Mutational analysis of a minibinder against a glutamate ligase domain-containing protein

Target, a glutamate ligase domain-containing protein from Lactobacillales: MVDLGLDAGNTNDAIADFAGIAGRLEYYPLADGNAMVVDYAHTPDAIEALLTTLNAQYPDHDIIHIFGFRGQRDTKKFPQMVTASQTGADLTILTTDDLNGMPRQVMAEKYLEYVTLYGLDSMAMALDRVEAVELAFEMSTNPVLLVLTGKGHEAYAEENKYGVQSDQQVAHMFRYRQVSYSM

Starting minibinder, 65 residues: MIVVILDPDDFGVEDDDGDEFADEVADRIAALIDEPVDIEIHMYRRSDGSRSTRRIRVDPEERRR

Predicted structure:
């Protein structure tokens, strides 16, 4: 059972309440000073509030934001979510959320457009959350704070090739992983 | 540089070492850019777990097909 790493202190709760848009933040320490945050944030304002808070609390970490767009949902917010992510994170990795019947290729093509047009050297894509975390470690130097948003506590709707069904299980998979320096 | 991890099976590319798929991705990127860019494509085929990587310079003034 992986427990929440959330501080019971006033700061995190007060900031979430004050912003009114952040989901319930779950913190998972990882090896070598790395960490993962899991949160339900799925709007531009929620992402902005979350990343602002995390930058203030973890100024020595590279912040890697990993999130995706829900298929067959309001696409008008996606550019604003990407902007919020790019403002608050050192690297944005676009990954799956719920496809809701959208073919994976269609989602991949949308993401490729965003990465190409807006994200050179600051954005990448991986349509599996385990692979997105692996890519984050390859593209960053320690210490990193991995910020996975959109799913919160929800199980993945689509089959995962690594046998994990939630962001919490992804956190567990990487909890004891050896540090892998890309240099 | 543009970095992507994709499953060729999602695109119907079978029994290929990934060159045809990588060219398709490069063509899509070429249609969107005005200047050359490097891309790194990590192909992870879900059906058998195989991996391959291609690094390609995409020049929009050149056709890849």
């Amino acid at each position: 059972m992986v427990d929440l790493g959330l501080d019971a202190g006033n700061t995190n709760d007060a900031i979430a309440d004050f912003a009114g848009i952040a989901g319930r933040l779950e913190y998972y320490p990882l090896a070598d000073g790395n960490a993962m945050v899991v949160d339900y944030a799925h709007t531009p304002d929620a992402i902005e509030a979350l990343l602002t808070t995390l930058n203030a609390q973890y100024p020595d970490h590279d912040i890697i934001h990993i999130f995706g767009f829900r298929g067959q949902r309001d696409t008008k917010k996606f550019p604003q979510m990407v902007t919020a992510s790019q403002t608050g994170a050192d690297l944005t990795i676009l990954t799956t959320d719920d496809l809701n019947g959208m073919p994976r290729q269609v989602m991949a093509e949308k993401y490729l457009e965003y990465v190409t047009l807006y994200g050179l050297d600051s954005m990448a894509m991986a349509l599996d959350r385990v692979e997105a975390v692996e890519l984050a470690f390859e593209m960053s130097t320690n210490p990193v704070l991995l910020v996975l948003t959109g799913k919160g506590h929800e199980a993945y709707a689509e089959e995962n090739k690594y046998g994990v069904q939630s962001d919490q299980q992804v956190a567990h998979m990487f909890r004891y992983r050896q540090v892998s320096y890309s240099m | 540089m543009i970095v992507v991890i994709l499953d060729p099976d999602d695109f119907g590319v079978e029994d290929d070492d990934g060159d045809e798929f990588a060219d398709e991705v490069a063509d899509r990127i070429a249609a969107l850019i005005d200047e050359p860019v490097d891309i790194e494509i990590h192909m992870y085929r879900r059906s058998d777990g195989s991996r391959s990587t291609r690094r390609i310079r995409v020049d929009p003034e050149e056709r890849r097909r």

The site comprised a target helix running from R104 to L117, a short strand around M125, and a second helix bearing E131, L135 and M139. In the starting design, binder V3 and I5 formed backbone hydrogen bonds with target M125, while binder D10, F11, R28, I29 and L32 lay along the first helix. Binder Y44, R46 and R51 reached the target loop containing K161 and Y162. Throughout, residues numbered above 100 belong to the target.

All structures and outcomes reported here were predicted by a structural model and, although plausible, have not been verified by measurement. Each candidate was made by mutating the best binder so far, the incumbent, and was compared with it.

(1) M1R gave a far poorer predicted binder. The N-terminal methionine had made a backbone hydrogen bond to target D121. The mutant could not be placed reliably on the target, so no new contacts were available to explain the loss.

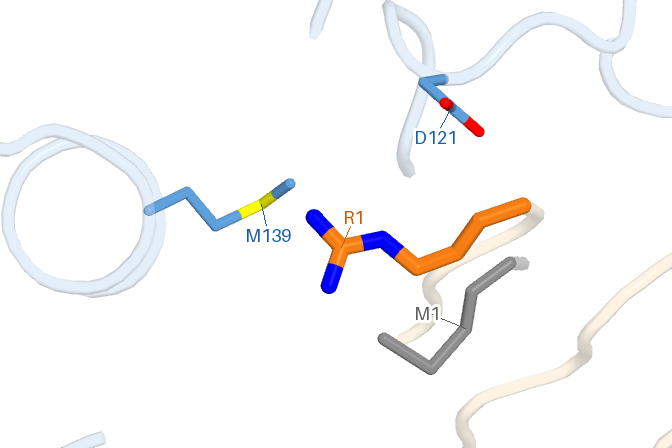
Binder mutation M1R near target D121 and M139, with the old side chain in gray, the new one in orange and target residues in blue. Each close-up shows one of several predicted models, with close polar atoms joined by dashes; the discussion ignores those that don't recur across predictions.

(2) V3I with R51K was about neutral by the score and was not retained. In the binder's N-terminal loop, I3 preserved the backbone bond to target M125 and the packing against L135 and M139, and also reached A124. In the second strand, K51 lost the arginine's salt bridge to target E134 and hydrogen bond to Y162. The two effects may have been small or may have cancelled.

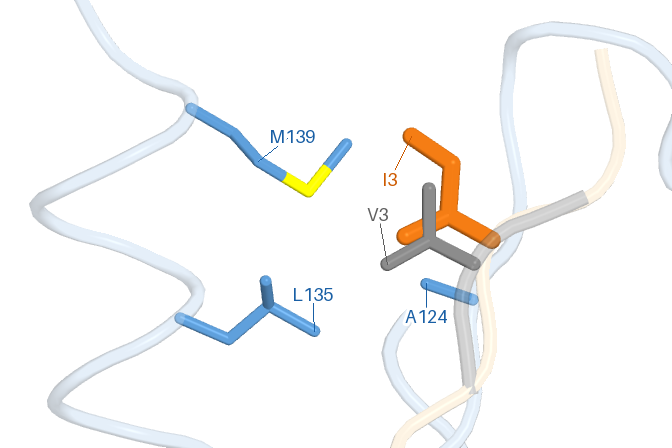
V3I beside target A124, L135 and M139.

(3) I29V was computed to be favorable, and this candidate became the incumbent. Valine, one methylene group smaller, still rested against target L112 from the binder helix. Binder V25, a turn away, now met L112 too, although the salt bridge from binder D10 to target R104 was lost. The smaller side chain may have let the helices settle together more closely.

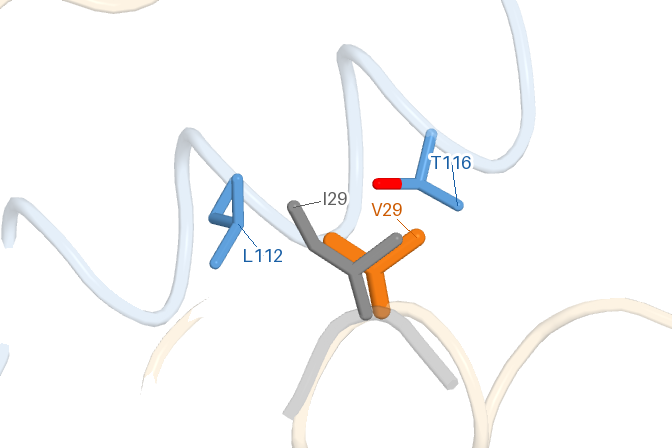
I29V with target L112 and T116.

(4) The combination of E14A and M43F was disfavored by the calculation. Neither loop position 14 nor strand position 43 had a persistent target contact before or after mutation, so the interface did not explain the result. An effect on the binder's own fold was possible.

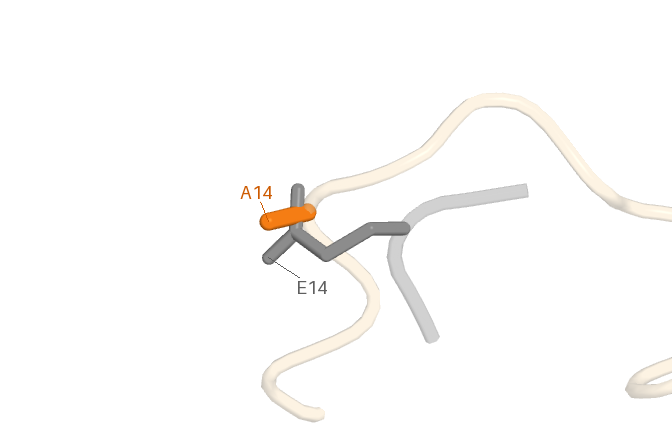
E14A, with no target residue near enough to be drawn.

(5) D10Y and F11M together were predicted to impair binding severely. Both loop positions kept their target partners, R104 for Y10 and Q105 and A108 for M11, which suggested that the chemistry of the contacts mattered. Tyrosine removed a negative charge beside an arginine, and methionine replaced a rigid aromatic ring with a flexible chain. Either could have been responsible.

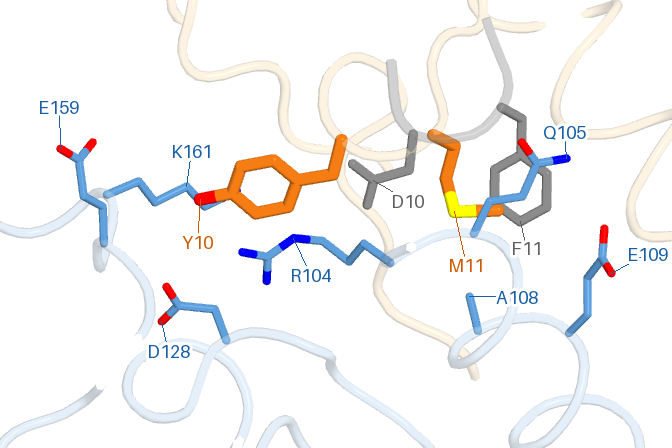
D10Y and F11M amid target residues including R104, Q105, A108 and E109.

(6) The L32S candidate was far inferior by the score. Leucine had extended from the binder helix to target E113 and T116, whereas the small, polar serine only grazed T116. The binder shifted, with V3 gaining backbone bonds to target S122 and M123 and I2 leaving V115 and T116. The leucine's nonpolar bulk probably helped hold the original arrangement.

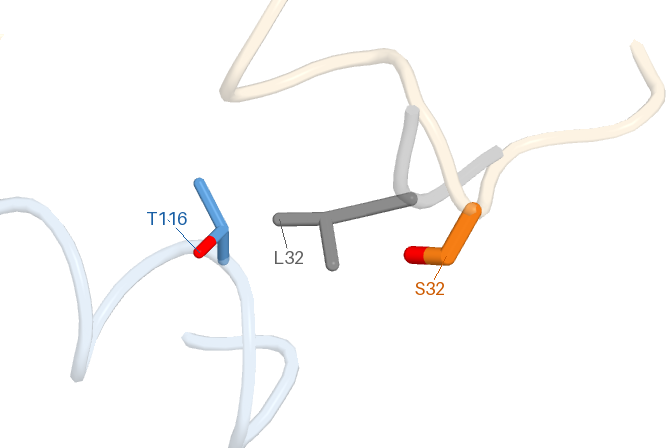
L32S near target T116, with the two binders superimposed.

(7) The calculation favored V4G, which was carried forward with I29V. Valine had packed against target M125, while glycine made only glancing contact with A124, M125 and L135. The surrounding loop rearranged: binder M1 traded its bond to target D121 for packing against L120, I2 moved from V115 and T116 to M139, and D10 regained its salt bridge to R104. Glycine's small size and backbone freedom may have allowed a better fit along the target strand.

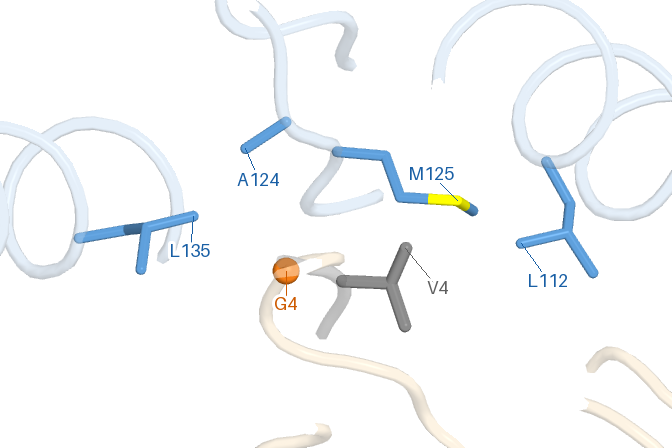
V4G among target L112, A124, M125 and L135.

(8) R28Y was computed to be unfavorable. On the binder helix, arginine had combined packing against target E109 and L112 with a salt bridge to E109. Tyrosine lay against L112 and E113 and hydrogen-bonded to the E109 backbone, but this apparently did not make up for the lost charge pair on an acidic stretch of helix.

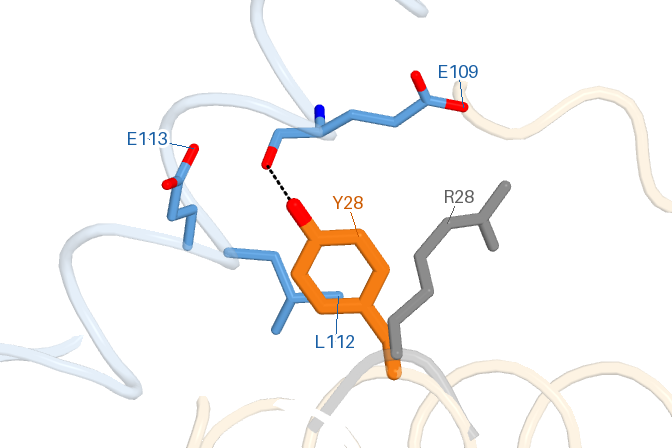
R28Y facing target E109, L112 and E113.

(9) M1R, now in the presence of V4G and I29V, left predicted binding essentially unchanged and was not adopted. Arginine kept the methionine's contact with target L120 and added a salt bridge to D121, while binder E40 came near the like-charged target E138. The contrast with candidate 1 suggested that tolerance of this mutation depended on how the N-terminal loop was seated.

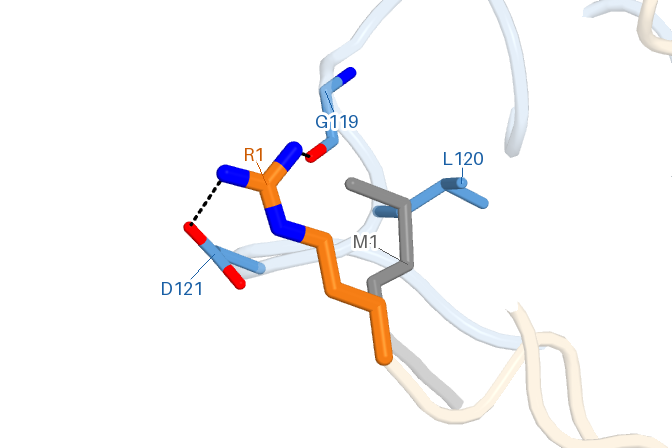
M1R beside target G119, L120 and D121.

(10) L6I with H42N yielded a poorer predicted binder. Loop position 6 remained against target M125, but in the first strand the histidine's hydrogen bond to target E138 gave way to a marginal asparagine contact. Binder E40 also approached E138. Losing a polar partner for that glutamate was a plausible cost, although the altered branching at position 6 could have contributed.

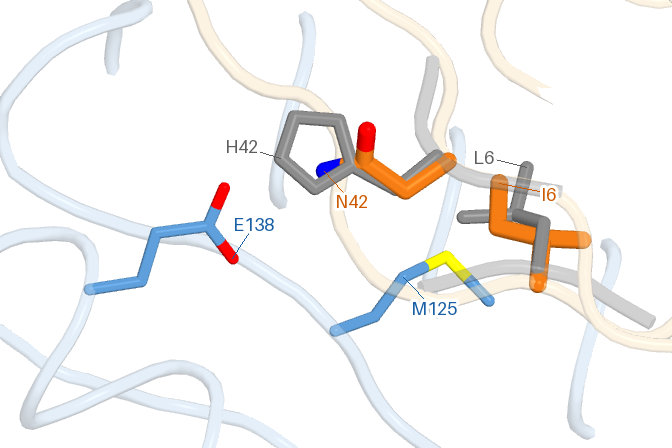
L6I and H42N with target M125 and E138.

(11) D19E and L32A, both in the binder helix, were jointly predicted to impair binding. Position 19 had no stable target contact in either form. Alanine at 32 retained target T116 but no longer reached E113, and binder R28 lost its packing against E109. As in candidate 6, the result was consistent with a need for bulk at position 32, though D19E was not tested separately.

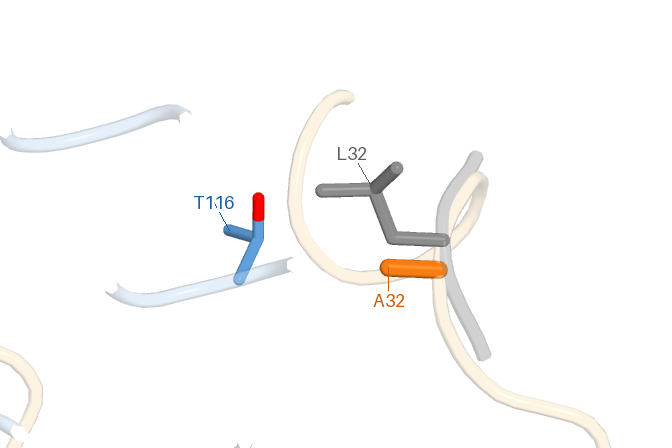
L32A near target T116, with the two binders superimposed.

(12) I5V made no appreciable difference to the score, and the incumbent stood. Valine maintained the backbone bond to target M125 and the packing against E131 and L135, and added A126. Nearby polar contacts were redistributed, with binder R51 replacing R46 as the salt-bridge partner of target E131. Either branched side chain seemed adequate here.

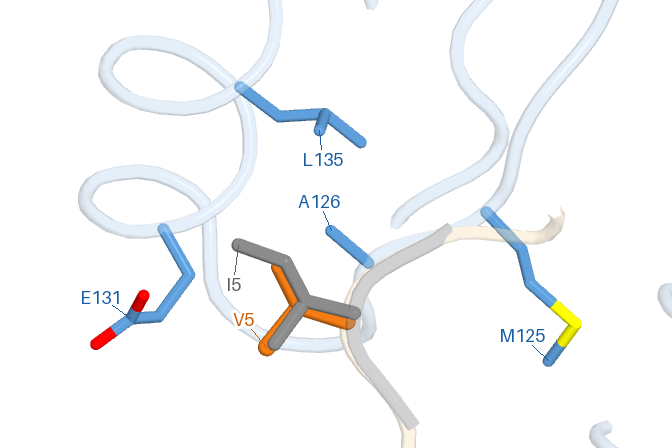
I5V among target M125, A126, E131 and L135.

(13) R51V was neither favored nor disfavored by the calculation and was not kept. In the incumbent, this strand arginine only brushed target E134, and valine made no lasting contact. There was apparently little interaction to lose.

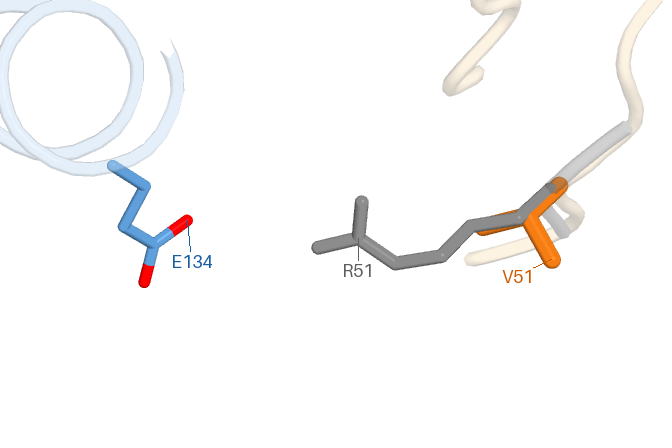
R51V near target E134.

(14) The candidate carrying D15S and I33L was superior by the score and became the incumbent. Loop position 15 had no steady contact with the target as either residue. Just beyond the binder helix, I33 had scarcely reached target T116, whereas leucine packed against it. The different branching may have improved the fit, but an effect of removing the charge at position 15 could not be excluded.

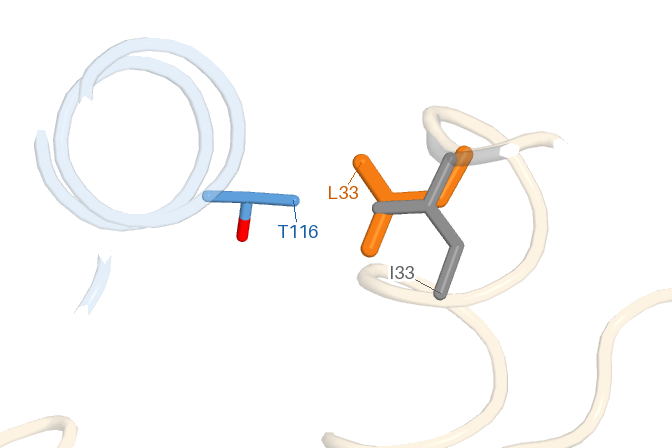
I33L beside target T116.

(15) F11T with V25F was computed to be strongly unfavorable. Binder F11 had covered target A108, E109, L112 and M125 and made a backbone hydrogen bond to Q105, while V25 also rested on L112. No reliable pose was obtained for the mutant. Threonine may have left this largely nonpolar patch unfilled, or phenylalanine at 25 may have crowded it.

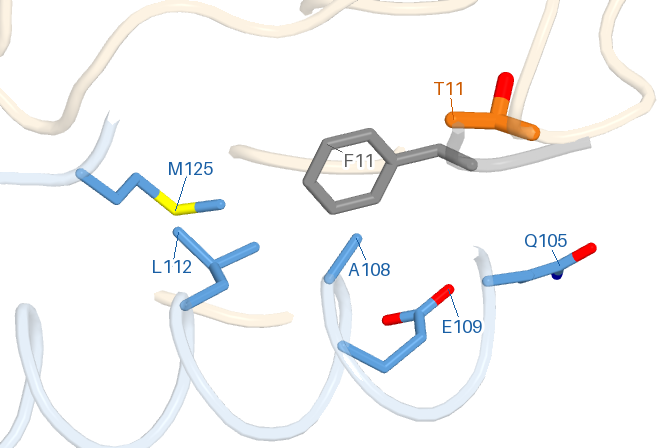
F11T in superimposed binders, with target Q105, A108, E109, L112 and M125.

(16) Combining G4V and H42L produced a much poorer predicted binder. The restored valine made only slight contact with target L112, V115, M123 and M125, while binder M1 lost L120 and D121 and I2 lost M139. Leucine at 42 could not supply the histidine's hydrogen bond to target E138 and merely skimmed M139. The result agreed with candidates 7 and 10, but the share of each mutation remained unresolved.

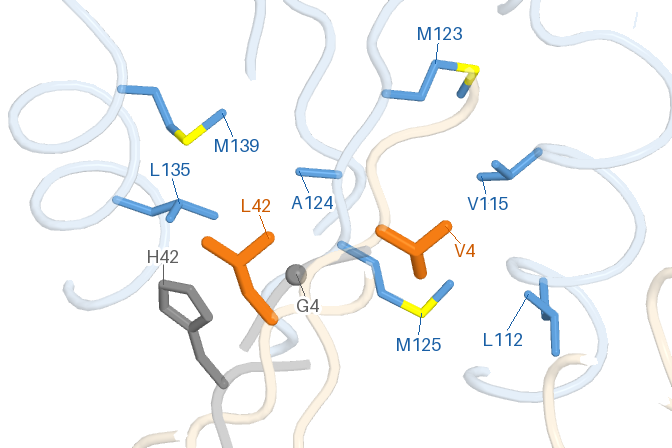
G4V and H42L with target residues including L112, V115, M123, M125 and M139.

(17) I5V with E35D was predicted to leave binding about the same and was not adopted. V5 again preserved the isoleucine's contacts with target M125, E131 and L135 and added A126. Neither acidic residue at loop position 35 engaged the target consistently. As in candidate 12, the bond from binder H42 to target E138 disappeared without a net penalty, so that bond alone was unlikely to explain candidates 10 and 16.

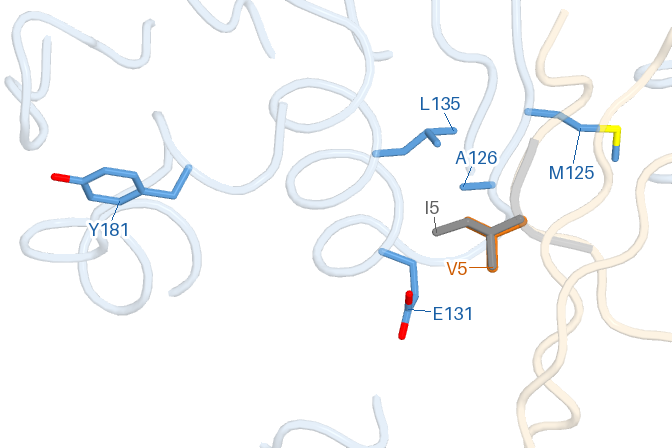
I5V with target M125, A126, E131, L135 and Y181.

The best design was candidate 14, which carried V4G, D15S, I29V and I33L. It was a far better predicted binder than the starting design, and its interface was modelled with confidence.

Final sequence: MIVGILDPDDFGVESDDGDEFADEVADRVAALLDEPVDIEIHMYRRSDGSRSTRRIRVDPEERRR

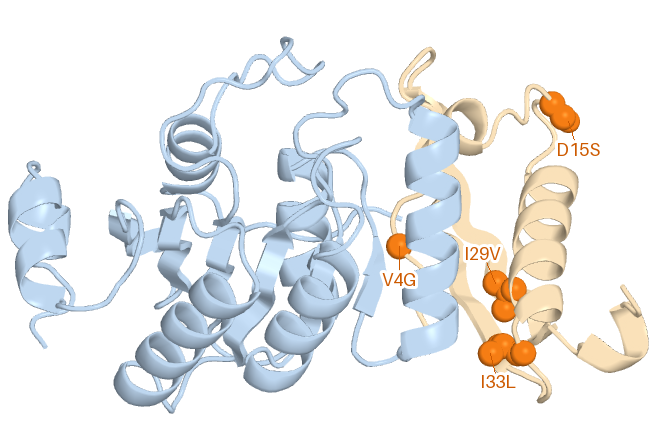
The final complex, with the target in pale blue, the binder in pale orange and side chains that differ from the start as orange spheres.

Overall, the predictions favored a binder that paired its N-terminal backbone with target M125 through positions 3 and 5, with glycine between them and either isoleucine or valine at 5. Along the target helix they favored closely fitted nonpolar side chains: the ring of F11 over A108 and L112, valines at 25 and 29 toward L112 and T116, and leucines at 32 and 33 against T116. Of these helix-facing positions, only 29 and 32 were tested by single mutations.

Around this core, the favored design paired binder R28 with target E109, D10 with R104, H42 with E138 and R46 with E131, with the most direct support for arginine at 28. Position 51 appeared dispensable, and an added salt bridge at position 1 brought no predicted gain. The calculations argued against shrinking L32, replacing R28 with tyrosine or restoring valine at 4. Less directly, they also argued against removing the ring at 11 or the charge at 10, enlarging V25 or replacing H42.